Researcher: The target is beta-N-acetylhexosaminidase from Streptomycetaceae.

Target sequence: MYAPHRVAALVDACLLPVGRTRRPPEWLRRGLERAGAVTIGVPAALSGPAVTELLRDEFGDGAVVISEPLDTDEVVEGWGVPGAAVLAWLSGVDLLQLGPGCGTGVREAIRTAATRAVADGDLPLSRLEEAAARVARLRREVSAGSFRGRA

Starting minibinder sequence: MRELYRALSPEKKEEYMANLREIHDELMAEIRRELGDDDSDEGRRRRNEAMFRRFPERAEELLRRLL

Predicted structure:
Amino acid sequence: MYAPHRVAALVDACLLPVGRTRRPPEWLRRGLERAGAVTIGVPAALSGPAVTELLRDEFGDGAVVISEPLDTDEVVEGWGVPGAAVLAWLSGVDLLQLGPGCGTGVREAIRTAATRAVADGDLPLSRLEEAAARVARLRREVSAGSFRGRA
Amino acid sequence: MRELYRALSPEKKEEYMANLREIHDELMAEIRRELGDDDSDEGRRRRNEAMFRRFPERAEELLRRLL
Repeated sequence: MYAPHRVAALVDACLLPVGRTRRPPEWLRRGLERAGAVTIGVPAALSGPAVTELLRDEFGDGAVVISEPLDTDEVVEGWGVPGAAVLAWLSGVDLLQLGPGCGTGVREAIRTAATRAVADGDLPLSRLEEAAARVARLRREVSAGSFRGRA
Repeated sequence: MRELYRALSPEKKEEYMANLREIHDELMAEIRRELGDDDSDEGRRRRNEAMFRRFPERAEELLRRLL
């Protein structure tokens, strides 16, 4: 059973548009400073789970793994952004940064690609659910104040 | 692979991450020799799938060399 509106909602929860300054929102900046989030670069972000599993071991199983912005010429021309997004989620990345070079229709293209990949069995829905849950947890923990004191 | 990575010094962990691009590029060159450089969406998907399957072994080989 395929549920396209659920996939779209999960995708939306895992996409972060960034402007040309590439400045993250306050909640994410605090997550990075407090080691509740970690950045992974291309091509490792798109090449299977080996590296993201190591990062999660080092930073904690609940850590949010965040791609570098996916609007470089390498990504756009070599993978295509919607395909790269699906590969990133398959590789264990949670939050995908979308720079201005991705184009104005990129979120819809990503929703479409992810929905098709889930329907075809190529992307487990559980991967998107895990990713969205980690992002939501980080946002809540930062909003509740200092979470590093809760050992 | 996790155990191998944990055994690395912080300096060696940095070296590992810094060399992943080269490992990827070498493997992609091998894949292109095997599967071709077909410019279509299907050609790219085939090569990306092969990379996805094969990169973990190459990444582990790099870890072993750094120990």

Modeller: Every structure and binding outcome here is a computed prediction, not a laboratory measurement.

Researcher: Is binding preserved in the variant with methionine in place of the binder's Pro56?

Modeller: No, predicted binding is reduced. Pro56, in the binder's third helix, only grazes the target's Ser47 and Ala50, and the methionine variant cannot be placed reliably. A longer side chain may fit poorly here. Proline stays.

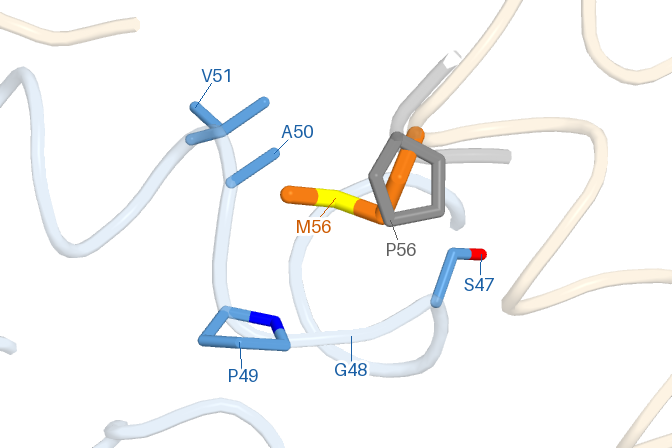
Methionine in place of Pro56, overlaid on the starting pose, with the old side chain gray, the new one orange and target residues, including Ser47 and Ala50, blue. The close-ups each come from a single predicted structure, whose polar contacts are dashed; the discussion ignores those that don't recur across predictions.

Researcher: Say what valine in place of Leu20 does to the interaction.

Modeller: It loosens the modelled interaction. Leu20, in the binder's second helix, rests against the target's Val51. With valine the pose is uncertain, perhaps because the shorter side chain cannot reach that hydrophobic partner. Leucine is kept.

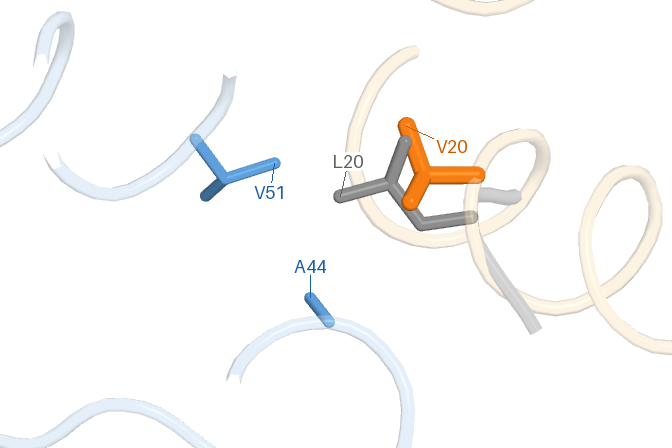
Valine in place of Leu20, overlaid on the starting pose, with target Ala44 and Val51.

Researcher: Would glutamine in place of Met17 disrupt binding?

Modeller: Yes, binding is predicted to weaken. Met17 also meets target Val51 from the second helix, and no dependable arrangement emerges with glutamine. A polar amide probably suits this greasy patch less well, so methionine remains.

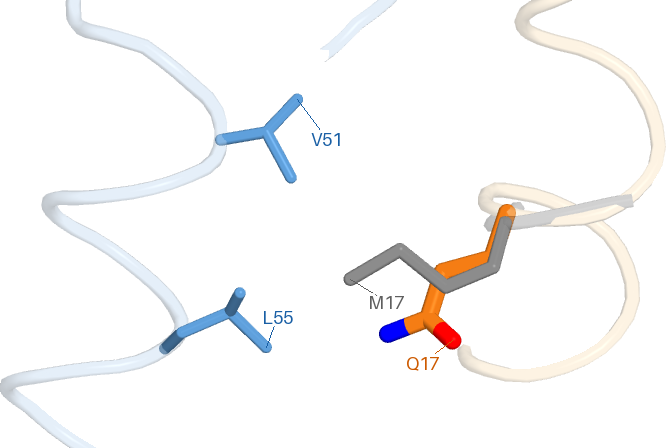
Glutamine in place of Met17, with target Val51 and Leu55.

Researcher: Frankly, is glutamine in place of Arg21 bad news for binding?

Modeller: Yes, predicted binding suffers. From the second helix, Arg21 hydrogen-bonds to the backbone of target Val42, leans on Pro43 and forms a salt bridge with Glu74. Glutamine leaves the binder's placement unclear, plausibly because a neutral side chain cannot supply that charge pair. Arginine stays.

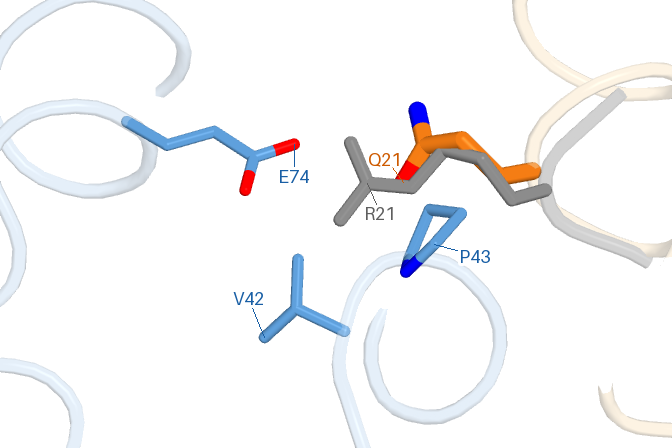
Glutamine in place of Arg21, with target Val42, Pro43 and Glu74.

Researcher: Does binding hold up with leucine in place of Met51?

Modeller: No, it drops in the prediction, so methionine is retained. Met51, in the third helix, just brushes target Ser47, and the leucine variant has no trustworthy pose. So faint a contact does not explain the loss.

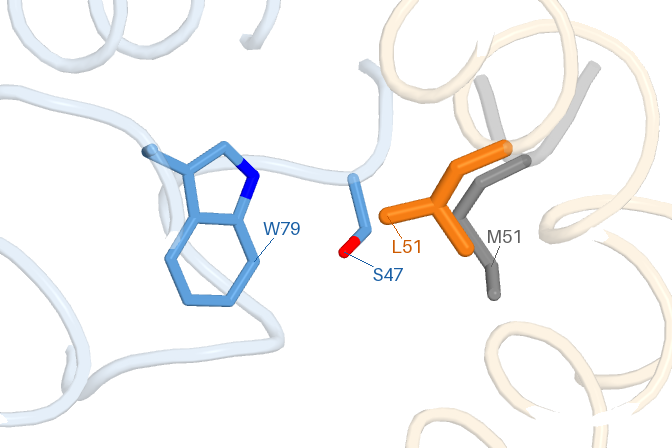
Leucine in place of Met51, with target Ser47 and Trp79.

Researcher: What does lysine in place of Arg2 do to the interaction?

Modeller: It tightens the predicted interaction greatly. Arg2, in the first helix, lies against target Leu54 and Asp57; lysine keeps both and adds Glu53. Elsewhere, binder Lys13 gains a salt bridge with target Glu58, and binder Met17 reaches target Leu55. Lysine's smaller tip may let the binder settle better while keeping a positive charge near acidic residues. This variant becomes the working design.

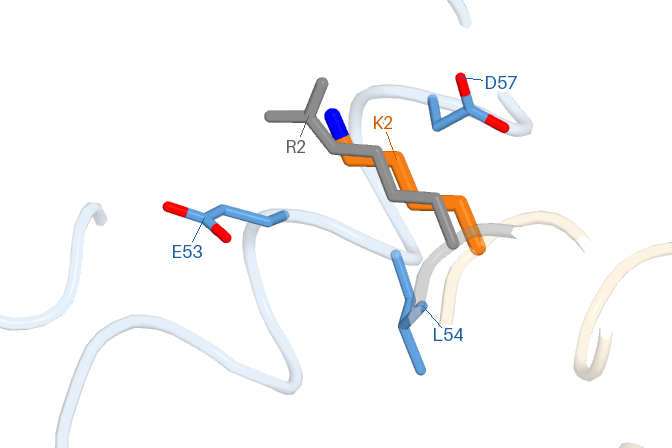
Lysine in place of Arg2, with target Glu53, Leu54 and Asp57.

Researcher: Would arginine in place of Tyr5 disrupt binding?

Modeller: Yes, severely, according to the prediction. Tyr5, in the first helix, covers target Leu54 and hydrogen-bonds to Glu58. Arginine could in principle pair with that glutamate, yet the variant finds no reliable placement, suggesting that charge cannot replace the ring's packing. Tyrosine stays.

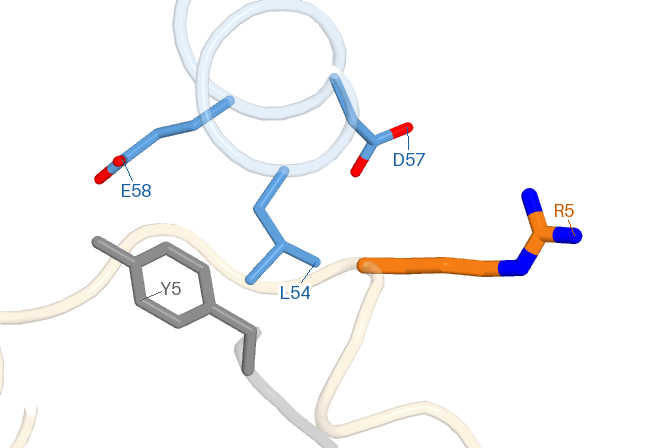
Arginine in place of Tyr5, overlaid on the working design's pose, with target Leu54, Asp57 and Glu58.

Researcher: Is phenylalanine in place of Tyr16 bad news?

Modeller: No, good news: predicted binding rises sharply. Either ring sits against target Leu54 from the second helix, so the contacts alone do not explain the gain. Losing the hydroxyl may spare the cost of burying a polar group. The working design now carries Phe16 along with Lys2.

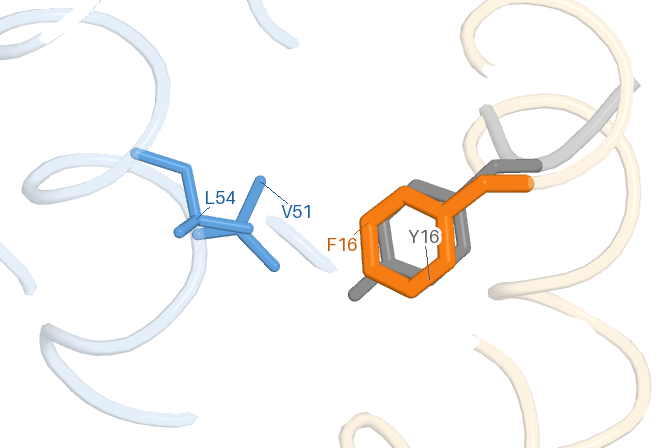
Phenylalanine in place of Tyr16, with target Val51 and Leu54.

Researcher: Is binding preserved with tyrosine in place of Phe55?

Modeller: No, computed binding is reduced. Both rings contact target Ser47 from the third helix, so no lost partner accounts for it. The added hydroxyl may be awkward to accommodate. Phe55 is kept.

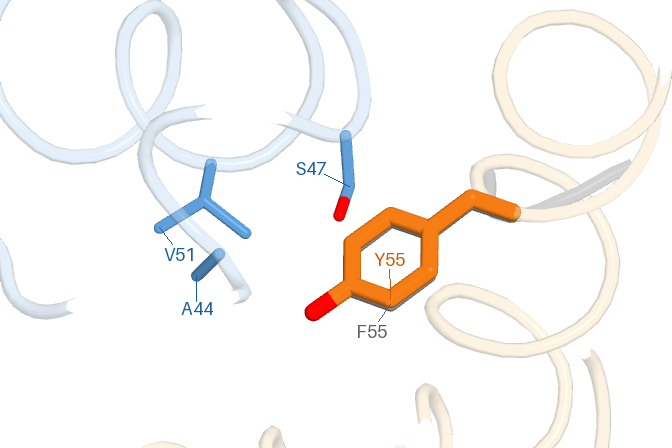
Tyrosine in place of Phe55, with target Ala44, Ser47 and Val51.

Researcher: Tell me what alanine in place of Arg44 does to the interaction.

Modeller: Nothing notable; the modelled interaction holds. Arg44, in the third helix, only skims target Trp79, and alanine makes no lasting contact. The long side chain seems to contribute little, but with no gain the working design is unchanged.

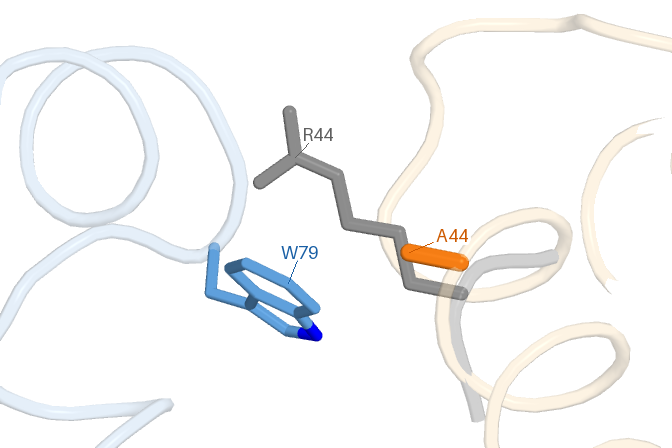
Alanine in place of Arg44, with target Trp79.

Researcher: Would leucine in place of Phe52 disrupt binding?

Modeller: Yes, weaker binding is expected. Phe52 extends from the third helix to target Ser47, Gly48, Leu87 and Leu90, whereas leucine retains only Ser47. It is still hydrophobic but apparently too small to span this patch. Phenylalanine remains.

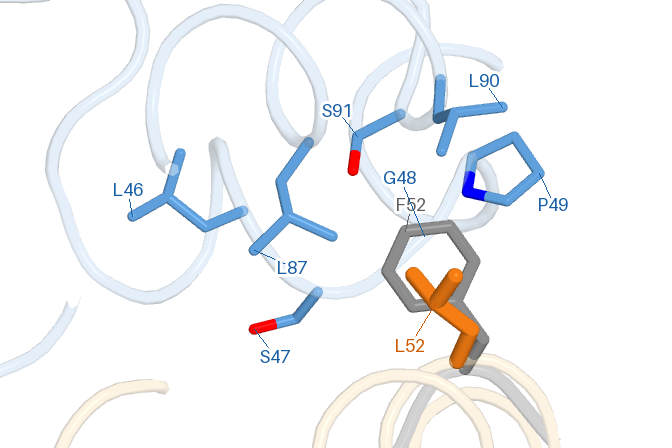
Leucine in place of Phe52, with target residues including Ser47, Gly48, Leu87 and Leu90.

Researcher: Honestly, is lysine in place of Arg21 bad news?

Modeller: No, the prediction is neutral. Lysine loses the hydrogen bond to target Val42 but keeps the Pro43 contact and the Glu74 salt bridge. Given how glutamine fares in the starting design, positive charge seems to matter more than that hydrogen bond. The working design keeps arginine.

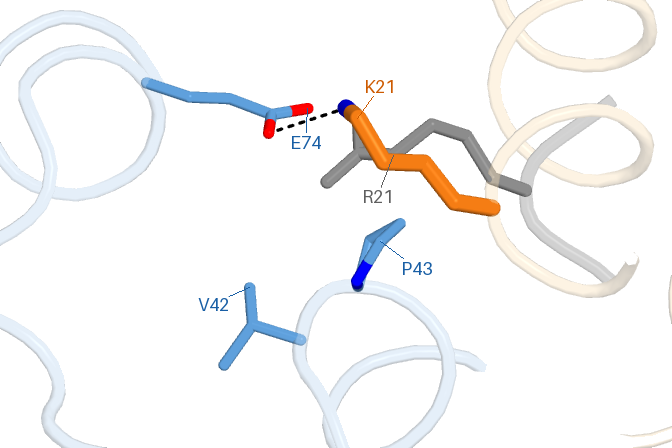
Lysine in place of Arg21, with target Val42, Pro43 and Glu74.

Researcher: Is binding preserved with glutamine in place of Phe52?

Modeller: No, predicted binding is greatly reduced. Glutamine still touches target Ser47 and Gly48 but loses Leu87 and Leu90. It fares worse than leucine, which also loses those two, so polarity probably adds a penalty. The change is dropped.

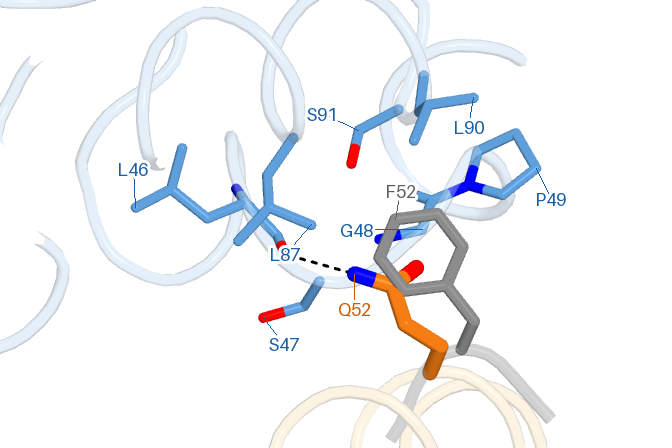
Glutamine in place of Phe52, with target residues including Ser47, Gly48, Leu87 and Leu90.

Researcher: Say what asparagine in place of Phe52 does.

Modeller: It loosens the computed interaction a great deal. The ring's packing gives way to a hydrogen bond with the backbone of target Gly48, while binder Asn48 gains one to target Trp79. These bonds apparently cannot repay the lost hydrophobic contact, and Phe52 stays.

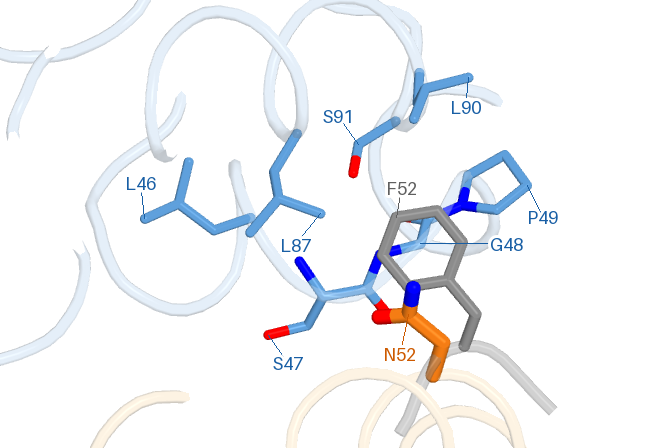
Asparagine in place of Phe52, with target residues including Gly48, Leu87 and Leu90.

Researcher: Would asparagine in place of Met51 disrupt binding?

Modeller: No, predicted binding looks undisturbed. In the working design Met51 rests on target Ser47, and asparagine hydrogen-bonds to it instead. Binder Arg44 and Asn48 gain hydrogen bonds to the backbone of target Glu77 and Gly78, respectively, and Asn48 shifts its packing from target Leu87 to Trp79. However, binder Lys13 loses its bridge to target Glu58, and binder Leu20 loses target Ala44. The gains and losses seem to cancel, and methionine is kept.

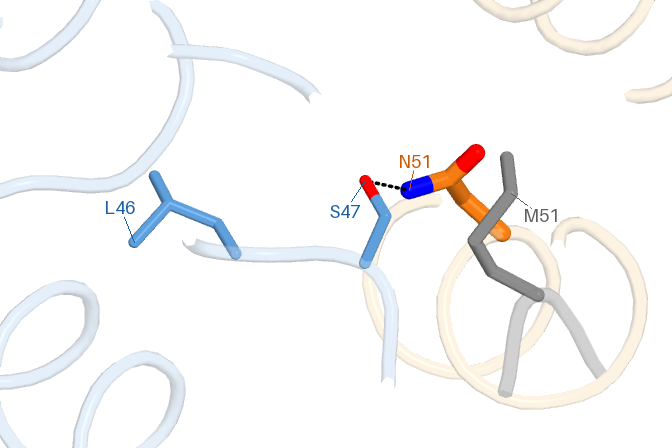
Asparagine in place of Met51, with target Leu46 and Ser47.

Researcher: Is lysine in place of Phe52 bad news for binding?

Modeller: Yes, modelled binding suffers badly, and the variant has no well-defined pose. A likely reason is the cost of putting a charge where the ring meets target Leu87 and Leu90. The change is not carried forward.

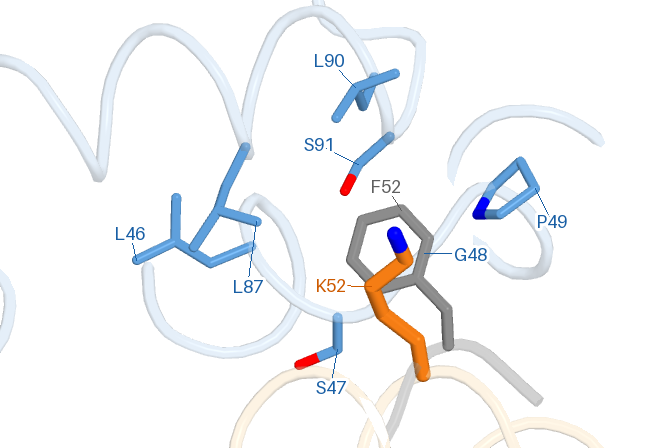
Lysine in place of Phe52, with target residues including Ser47, Gly48, Leu87 and Leu90.

Researcher: Does binding hold up with asparagine in place of Phe55?

Modeller: No, it falls steeply in the prediction. Phe55 lies against target Ser47, while with asparagine the binder's position is in doubt. Tyrosine costs less, which suggests that a large ring matters here, preferably without a polar tip. Phenylalanine stays.

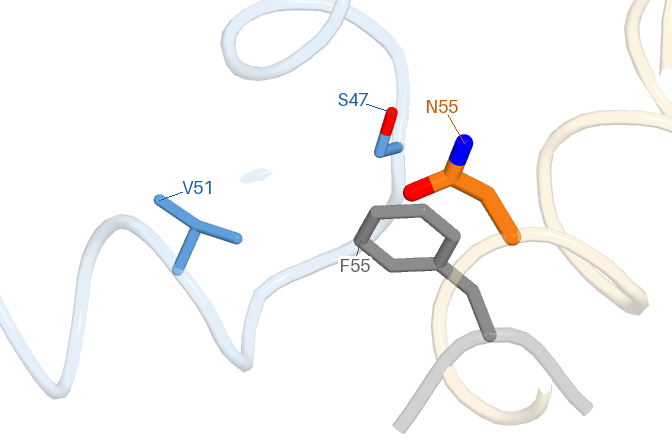
Asparagine in place of Phe55, with target Ser47 and Val51.

Researcher: What does glutamate in place of Lys13 do to the interaction?

Modeller: It loosens the predicted interaction. The salt bridge from this second-helix position to target Glu58 is replaced by two neighbouring negative charges, which presumably repel. Binder Met17 also loses touch with target Leu55. Lysine is retained.

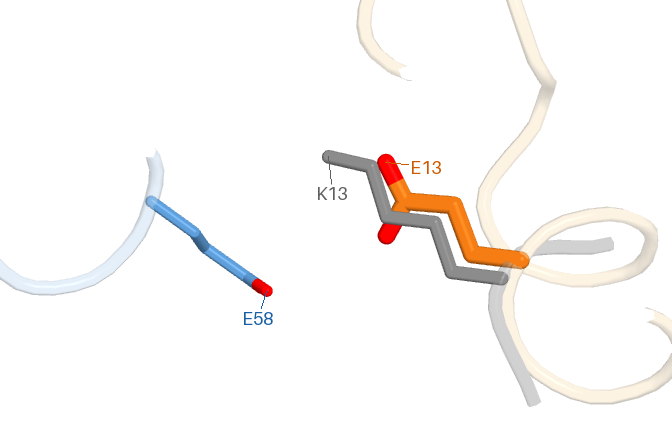
Glutamate in place of Lys13, with target Glu58.

Researcher: Would arginine in place of Tyr5 disrupt binding now that Phe16 is present?

Modeller: Yes, predicted binding is again far weaker. Tyr5 still engages target Leu54 and Glu58, and the arginine variant again cannot be positioned with confidence. Binder Phe16 touches the same leucine but apparently cannot compensate. Tyrosine stays.

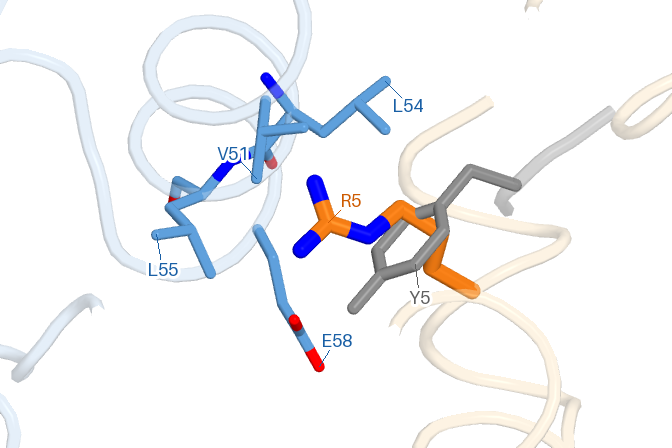
Arginine in place of Tyr5, overlaid on the working design's pose, with target Val51, Leu54, Leu55 and Glu58.

Researcher: Which design ranks best overall?

Modeller: The one with lysine in place of Arg2 and phenylalanine in place of Tyr16. Its predicted binding is far better than the starting design's, and its interface is modelled with confidence.

Final sequence: MKELYRALSPEKKEEFMANLREIHDELMAEIRRELGDDDSDEGRRRRNEAMFRRFPERAEELLRRLL

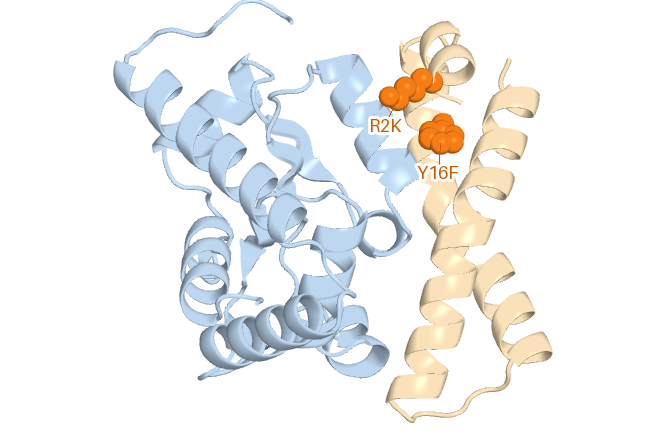
The final complex, with the target pale blue, the binder pale orange and the binder's Lys2 and Phe16 side chains as orange spheres.

Researcher: What does this target want from a binder?

Modeller: The predictions favor hydrophobic cover on two patches. Around target Val51, Leu54 and Leu55, that means Tyr5, Phe16, Met17 and Leu20 on the binder. Across target Ser47, Gly48, Leu87 and Leu90, it means binder Phe52, with Phe55 also resting on Ser47.

They also favor positive charges facing the target's acidic residues: lysine rather than arginine at binder position 2 near Glu53 and Asp57, lysine at 13 for Glu58, and either arginine or lysine at 21 for Glu74. Binder position 44 tolerates alanine and 51 tolerates asparagine, though leucine at 51 and methionine at 56 both set the starting design back.

On the binder, the predictions argue against removing the rings at 5, 52 or 55, having a ring hydroxyl at 16 or 55, shortening Leu20, making Met17 polar, neutralizing position 21 or reversing the charge at 13.